# Shaping a minibinder against a Rieske domain-containing protein

The target is a bacterial Rieske domain-containing protein.

Target sequence: MTENNEIIRIQIPDDLLTYGIACITFEEQDIVILSHDNEYRAIERWCPHEDGDLGEGLMFGKHIKCPIHGYIFELDKGQCLNQLNMRAQIYEVEIDSQELILRKIA

Starting binder: DLKEILKILEKMRLIAAKIAEKYFDEYDEKKAKGINYKETKKIIKILGKILEIIEKRIDEVEEEIKNQ

The predicted pose of the binder on its target:
């Protein structure tokens, strides 16, 4: 069964345009949106290990490092590179006019 | 063989991630001590690009295995 998960539609945050990173909350979902190479990516804000704030993480390439325990997540699929049995929730990001459309991916 | 290539690429990804961990430790140490960390951050950025290349190749090989 293919599920169309809920669609999150938001205005593009000013912080994303200014700093390349923004945190948003939609219906109890805390999400970090990141700009890399003129593309937007989105990952759950709270690191799956112990809720480190990925919004305070260090971005490098298509990856983000959690500031607490140093777990590195790649931003296309959410795979943790230094704890291989861990995965973070990723969102597809699409631009529609002045809005972002986010969809969970597996 | 494609499965052997994938195994090598996954090992390369792990090694690159472990190298990045060492430079993140150095970055944190330098930042805490107020020492210039510009070159350390540049190395981390390059490692991110290396990881992107490896990950793209992994995706391509996985797709080829799936299509055999």
């Amino acid at each position: 069964m293919t599920e169309n998960n809920e669609i999150i539609r938001i205005q593009i945050p000013d912080d994303l345009l200014t700093y390349g990173i923004a945190c948003i909350t939609f219906e109890e979902q805390d999400i970090v949106i990141l700009s890399h190479d003129n593309e937007y990516r989105a990952i759950e804000r709270w690191c799956p290990h112990e809720d480190g704030d990925l919004g305070e993480g260090l971005m490098f390439g298509k990856h983000i490092k959690c500031p607490i325990h140093g777990y590195i997540f790649e931003l296309d699929k959410g795979q943790c590179l230094n704890q291989l049995n861990m995965r973070a929730q990723i969102y597809e990001v699409e631009i529609d006019s002045q809005e972002l459309i986010l969809r969970k991916i597996a | 063989d494609l499965k052997e290539i994938l195994k090598i690429l996954e090992k390369m990804r792990l090694i690159a991630a472990k190298i990045a961990e060492k430079y993140f430790d150095e970055y944190d140490e330098k930042k805490a001590k107020g020492i210039n960390y510009k070159e350390t951050k540049k190395i981390i950025k390059i490692l991110g690009k290396i990881l992107e290349i490896i990950e793209k190749r992994i995706d391509e090989v996985e797709e080829e295995i799936k299509n055999q």

Nothing here is measured in a lab: every structure and outcome is a computed prediction.

## The two helices

The binder's Glu21, on helix 1, hydrogen-bonds to the target's Asn82, and its Glu55, on helix 2, to the target's His63. Is a candidate with leucine in place of Glu21 and serine in place of Glu55 a downgrade? No, it is predicted to be a lateral move, so the starting design remains the parent sequence. Leu21 packs against the target's Lys65, Gly70 and Ile72, perhaps compensating for the lost hydrogen bonds, while Ser55 only grazes His63.

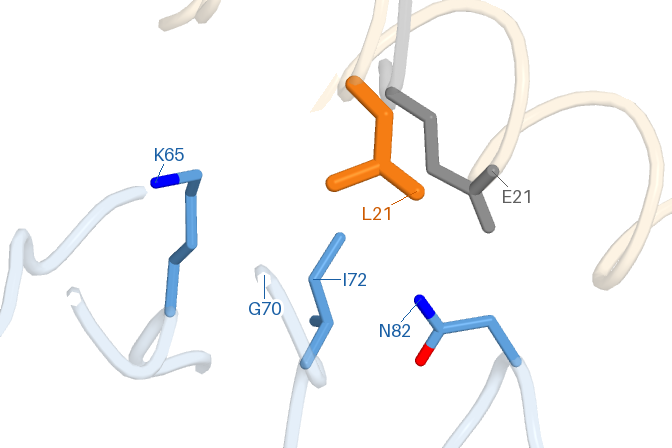
Leucine (new, orange) in place of Glu21 (old, gray), with the target's Lys65, Gly70, Ile72 and Asn82 in blue. Dashes in these pictures mark polar contacts in a single prediction; the text goes by what most predictions agree on, which may be fewer bonds.

On helix 1, Ala17 rests on the target's Leu81, and Phe24 on its Leu58, Phe60 and Lys65. Do serine in place of Ala17 and methionine in place of Phe24 improve or spoil binding? They are predicted to spoil it. No reliable pose emerges, though both mutations plausibly weaken nonpolar packing.

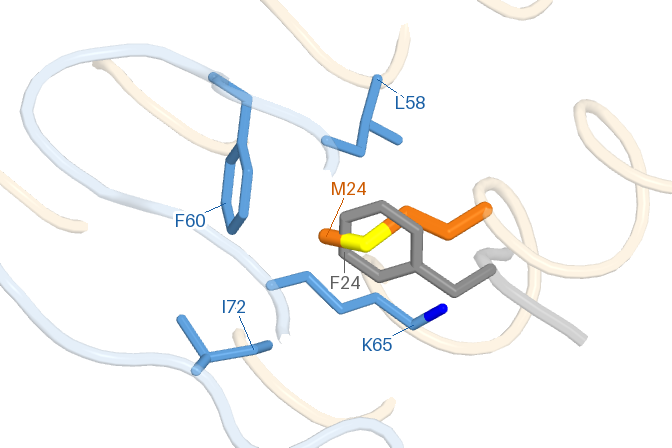
Methionine in place of Phe24, with the target's Leu58, Phe60, Lys65 and Ile72.

On helix 2, Lys45 has no lasting contact. Glu52 lies against the target's Gly61 and Lys62, hydrogen-bonds to His36 and the Lys62 backbone, and sits near the like-charged Asp37. Which way would glutamine in place of Lys45 and aspartate in place of Glu52 move binding? Upward in the prediction, making this the parent sequence. Gln45 bonds to the target's Met59 backbone and packs on Phe60. Asp52 keeps its hold on Gly61 and Lys62, trades His36 for His63 and escapes Asp37. Added hydrogen bonding and reduced repulsion could each contribute.

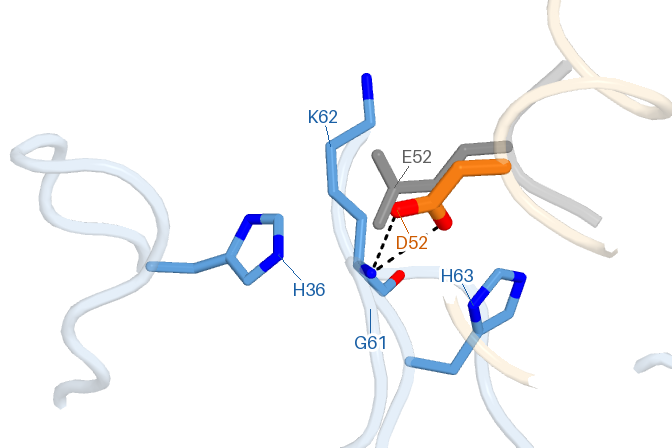
Aspartate in place of Glu52, with the target's His36, Gly61, Lys62 and His63.

## Around the target's Leu58 and Phe60

Phe24 covers the target's Leu58, Phe60 and Lys65, while Gly48 on helix 2 skims its Phe60, Gly61 and His63. Would methionine in place of Phe24 and alanine in place of Gly48 be a step down? Yes, a predicted downgrade. The pose is uncertain, but losing the ring or crowding the gap above the glycine could explain it.

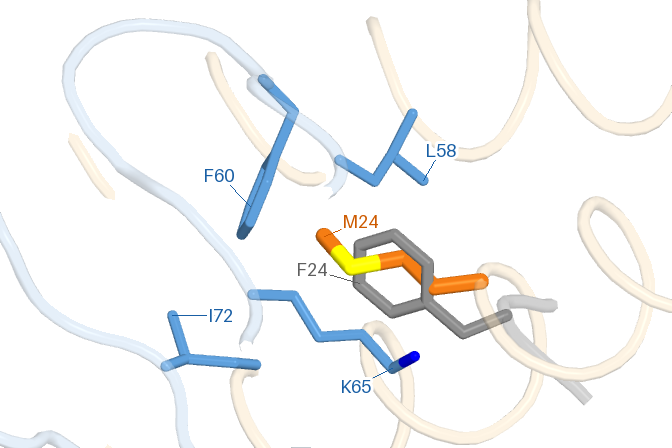
Methionine in place of Phe24, beside the target's Leu58, Phe60, Lys65 and Ile72.

Ile15 on helix 1 makes no consistent contact, and Lys41 on helix 2 just brushes the target's Leu58. Do threonine in place of Ile15 and tyrosine in place of Lys41 help or hurt? The prediction says they help, and both are carried forward. Tyr41 packs on Leu58, and Phe24 now also reaches the target's Ile72. Thr15 stays off the interface, so better cover of Leu58 is a plausible reason, though the mutations are not tested separately.

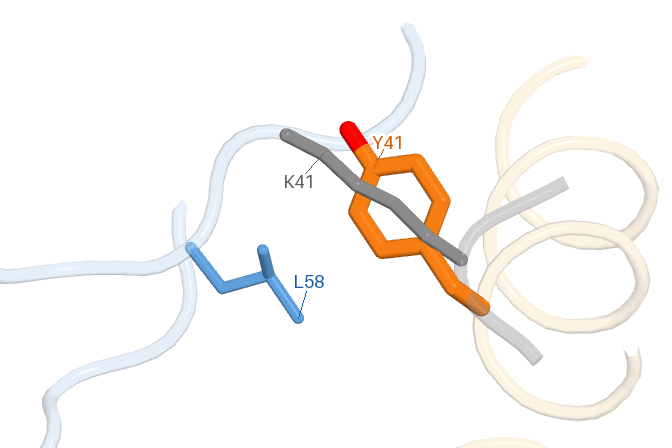
Tyrosine in place of Lys41, with the target's Leu58.

Tyr41 now lies on the target's Leu58, while Glu55 only skirts its His63, Glu74 and Leu81. Where would glutamine in place of Tyr41 and aspartate in place of Glu55 take binding? Downward, as modelled. Asp55 bonds to His63, but Gln41 lets go of Leu58, Phe24 loses Ile72 and the binder's Leu51 loses His63. The lost packing seems to outweigh the new bond.

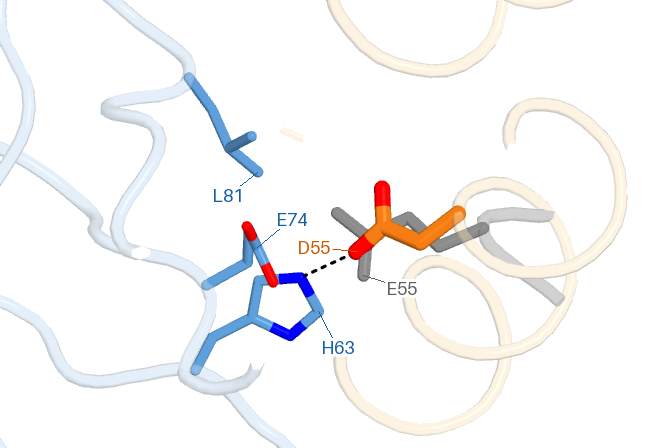
Aspartate in place of Glu55, with the target's His63, Glu74 and Leu81.

Arg13 on helix 1 leans on the target's Leu81, and Phe24 spans its Leu58, Phe60, Lys65 and Ile72. Should tryptophan in place of Arg13 with glutamine in place of Phe24 count as a downgrade? Yes, a large one in the prediction, with no dependable pose. A polar amide probably suits this greasy patch poorly, although the bulky tryptophan may share the blame.

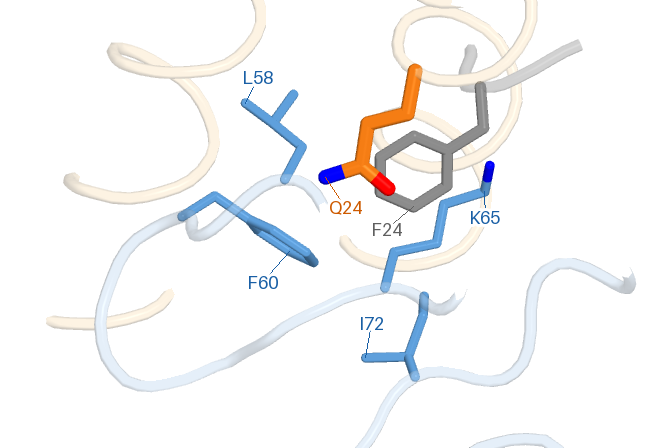
Glutamine in place of Phe24, with the target's Leu58, Phe60, Lys65 and Ile72.

Phe24 and Tyr41 both press on the target's Leu58. Do methionine in place of Phe24 and histidine in place of Tyr41 strengthen or weaken binding? They are expected to weaken it. Met24 keeps the target's Leu58, Phe60 and Lys65 but misses Ile72, and His41 scarcely reaches Leu58. Both replacements appear to cover less of the patch.

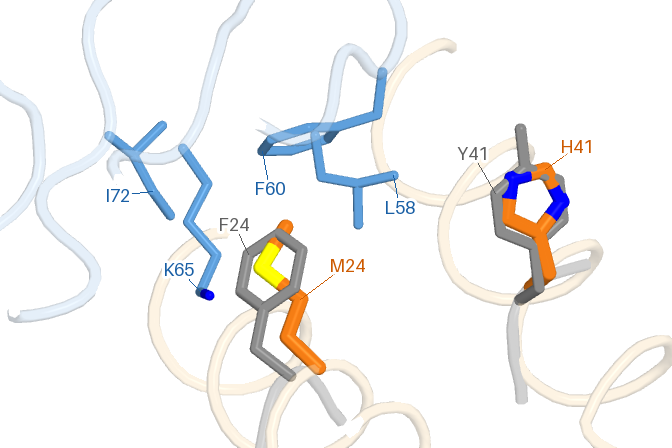
Methionine in place of Phe24 and histidine in place of Tyr41, with the target's Leu58, Phe60, Lys65 and Ile72.

## Around the target's His63, Leu81 and Asn82

Leu51 on helix 2 packs against the target's Phe60, His63 and Leu81, with Glu55 lightly touching His63, Glu74 and Leu81. How would alanine in place of Leu51 and tyrosine in place of Glu55 shift binding? Sharply downward, by prediction. Ala51 retains only a faint touch on His63, and Tyr55 settles on Glu74. That peripheral contact probably cannot repay the hollow left by the leucine.

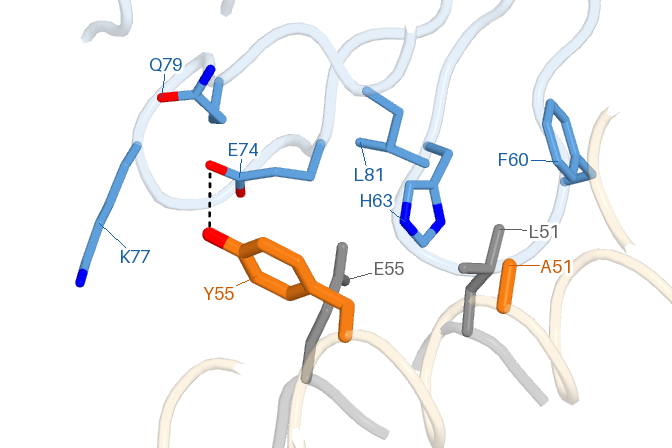
Alanine in place of Leu51 and tyrosine in place of Glu55, with the target's Phe60, His63, Glu74, Lys77, Gln79 and Leu81.

Ala17 now grazes the target's Ile72, while Gln45 holds its Met59 backbone and Phe60. Are phenylalanine in place of Ala17 and isoleucine in place of Gln45 a setback? Yes, a predicted one. Phe17 reaches the target's Phe60, His63, Ile72 and Leu81, but Ile45 makes no stable contact. Other contacts form, while the binder's Arg13, Glu21 and Ile44 lose Leu81, Asn82 and Leu58, respectively. The large ring may shift the binder, and isoleucine cannot supply glutamine's hydrogen bond.

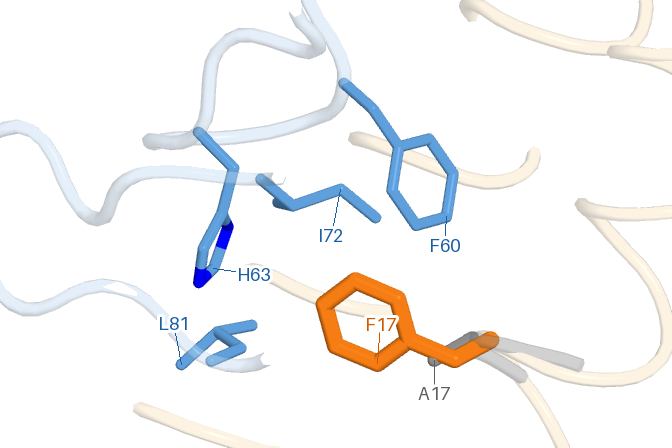
Phenylalanine in place of Ala17, with the old binder laid onto the new pose beside the target's Phe60, His63, Ile72 and Leu81.

Glu55 brushes the target's His63, Glu74 and Leu81, and neighbouring Lys56 has no regular partner. Do serine in place of Glu55 and glutamate in place of Lys56 improve or spoil binding? They spoil it in the model. Ser55 still skims His63 and Glu74, and Glu56 gains a salt bridge to the target's Lys62, so the contacts do not explain the drop.

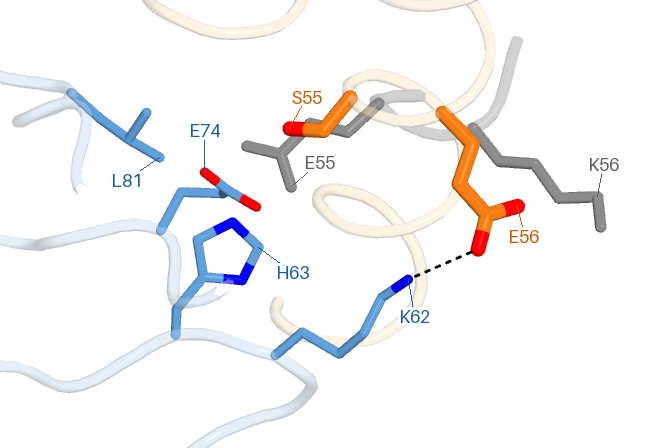
Serine in place of Glu55 and glutamate in place of Lys56, with the target's Lys62, His63, Glu74 and Leu81.

Asp1, at the binder's tip, has no lasting contact, and Glu21 bonds to the target's Asn82. In what direction, if any, would serine in place of Asp1 and glutamine in place of Glu21 move binding? Predicted binding stays put, as does the parent sequence. Ser1 remains free and Gln21 bonds to the target's Gly70 backbone, apparently an even trade.

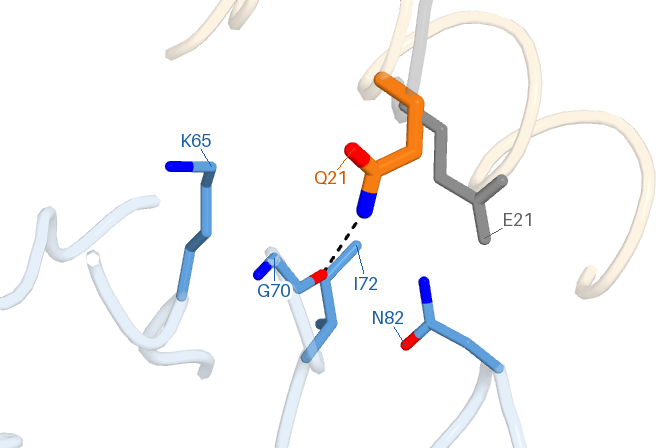
Glutamine in place of Glu21, with the target's Lys65, Gly70, Ile72 and Asn82.

## The faces of helix 1

Ala17 hardly reaches the target's Ile72, and Glu26 holds nothing on the target. Is the candidate with valine in place of Ala17 and isoleucine in place of Glu26 a downgrade? No, it is a predicted upgrade and becomes the parent sequence. Val17 packs on the target's Leu81, which Arg13 releases. A modest nonpolar side chain may fit better here than serine or phenylalanine, though Ile26 could contribute without touching the target.

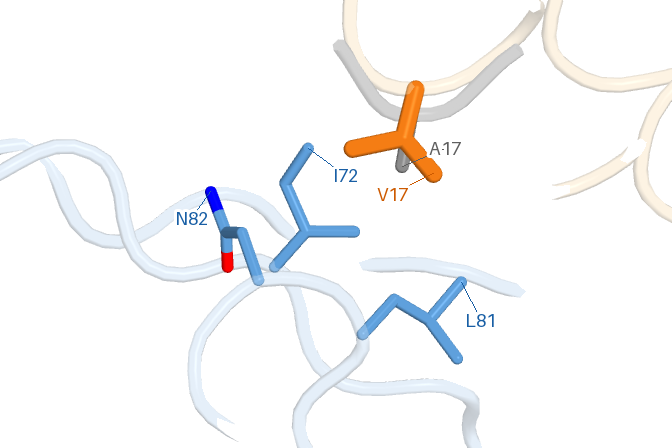
Valine in place of Ala17, with the target's Ile72, Leu81 and Asn82.

Neither Ile19 nor Lys22 keeps contact with the target. Do methionine in place of Ile19 and alanine in place of Lys22 help or harm binding? Neither, the prediction suggests, and they are not kept. Both new residues also stay off the interface, which probably explains the indifference.

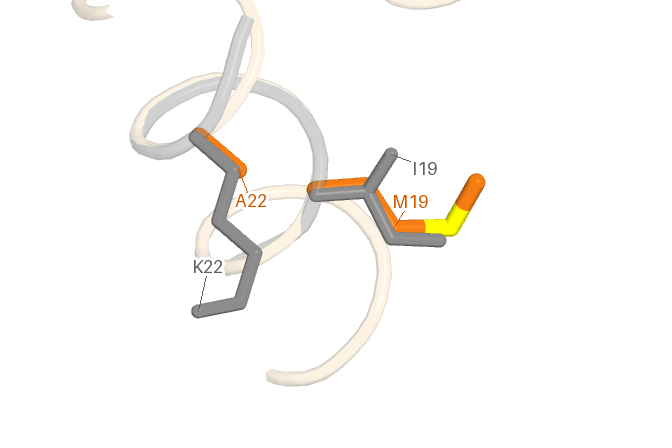
Methionine in place of Ile19 and alanine in place of Lys22, with no target residue close enough to draw.

## Helix 2 and the target's Gly61 to His63

Tyr37, in the binder's loop, has no firm contact, while Glu55 now packs on and bonds to the target's His63. Which way would arginine in place of Tyr37 and asparagine in place of Glu55 push binding? Neither way, as computed, so the parent sequence stands. Arg37 stays unengaged, and Asn55 preserves the His63 bond, which evidently needs no charge. Added packing by Arg13 and Val17 brings no clear gain.

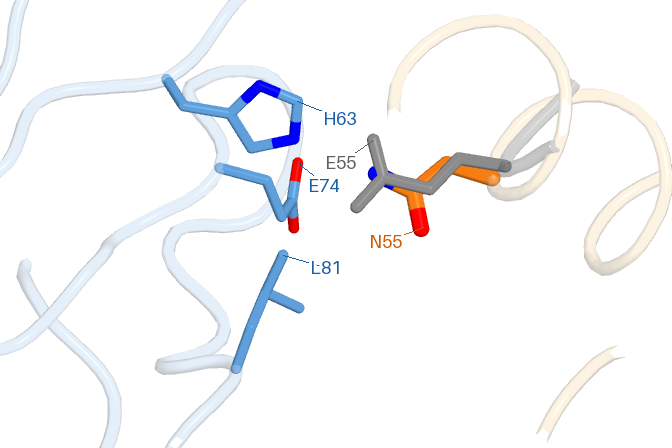
Asparagine in place of Glu55, with the target's His63, Glu74 and Leu81.

Tyr41 rests on the target's Leu58, and Gly48 lies just over its Phe60, Gly61 and His63. Would phenylalanine in place of Tyr41 and asparagine in place of Gly48 be a downgrade? Yes, a steep predicted one, without a trustworthy pose. Phenylalanine keeps the ring, so crowding at position 48 is the likelier cause, consistent with the earlier alanine.

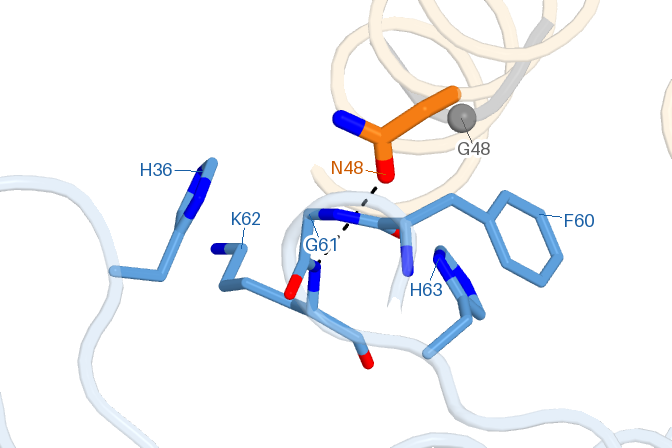
Asparagine in place of Gly48, with the target's His36, Phe60, Gly61, Lys62 and His63.

Glu21 and Glu55 hydrogen-bond to the target's Asn82 and His63, respectively. Do glutamine in place of Glu21 and serine in place of Glu55 improve or spoil binding? They are expected to spoil it. Gln21 merely brushes the target's Gly70 and Asn82, and Ser55 loses contact. Both bonds vanish, this time without a leucine at 21 whose packing might compensate.

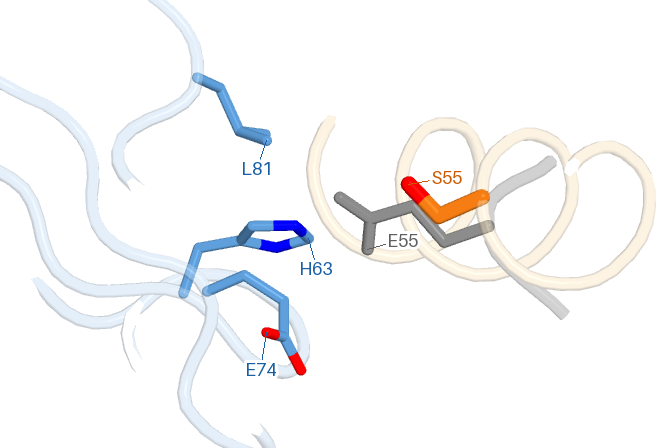
Serine in place of Glu55, with the target's His63, Glu74 and Leu81.

Gln45 engages the target's Met59 and Phe60, and Asp52 its Gly61, Lys62 and His63. Where would tyrosine in place of Gln45 and glutamine in place of Asp52 send binding? Far downward, in the prediction. Tyr45 turns to the target's His36, and Gln52 keeps only Lys62. The binder's Tyr41 takes over the Met59 bond and its Lys49 pairs with the target's Asp37, but these apparently cannot replace the original close fit.

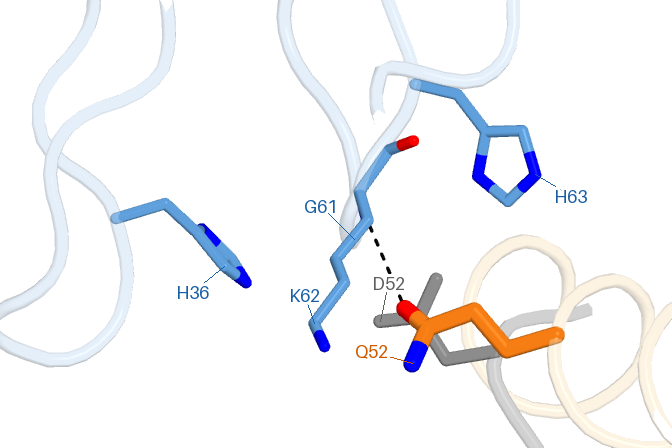
Glutamine in place of Asp52, with the target's His36, Gly61, Lys62 and His63.

Glu55 bonds to the target's His63, while Lys56 lacks a partner. Are asparagine in place of Glu55 and aspartate in place of Lys56 a step down? No, they are predicted to be a sideways move and are not kept. Asn55 holds His63, Asp56 forms a salt bridge with the target's Lys62, and Arg13 and Val17 add packing. As with Glu56, the bridge brings no evident gain, perhaps because water competes for it.

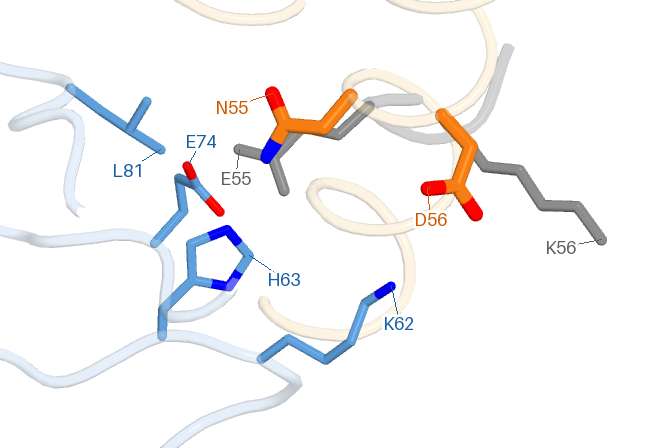
Asparagine in place of Glu55 and aspartate in place of Lys56, with the target's Lys62, His63, Glu74 and Leu81.

## What this target wants

The best candidate carries Thr15, Val17, Ile26, Tyr41, Gln45 and Asp52. Its modelled interface is confident, and its predicted binding is far better than the starting design's.

Final binder: DLKEILKILEKMRLTAVKIAEKYFDIYDEKKAKGINYKETYKIIQILGKILDIIEKRIDEVEEEIKNQ

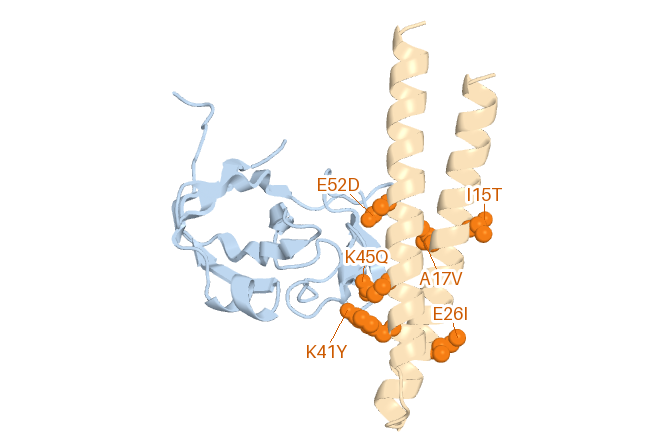
The final complex, with the target pale blue, the binder pale orange and side chains that differ from the start as orange spheres.

Because mutations come in pairs, individual preferences are inferences. The predictions favor broad nonpolar cover of the target's Leu58 and Phe60, supplied by the binder's Phe24, Tyr27, Tyr41 and Ile44. They also favor a compact valine at 17 against the target's Leu81, and leucine at 51 against its His63.

Along helix 2, they favor glutamine at 45 for the target's Met59 backbone, glycine at 48 for a close approach, and a short aspartate at 52 for its Lys62 backbone and His63. Glutamate or asparagine at 55 can bond to His63. Position 21 is more tolerant, and the binder's Asp28 and Asp59 keep untested salt bridges to the target's Lys65 and Lys77.

The predictions argue against replacing Phe24 with methionine or glutamine, adding a side chain at 48, shrinking Leu51, giving up Gln45 or the ring at 41, and relying on an extra salt bridge from position 56.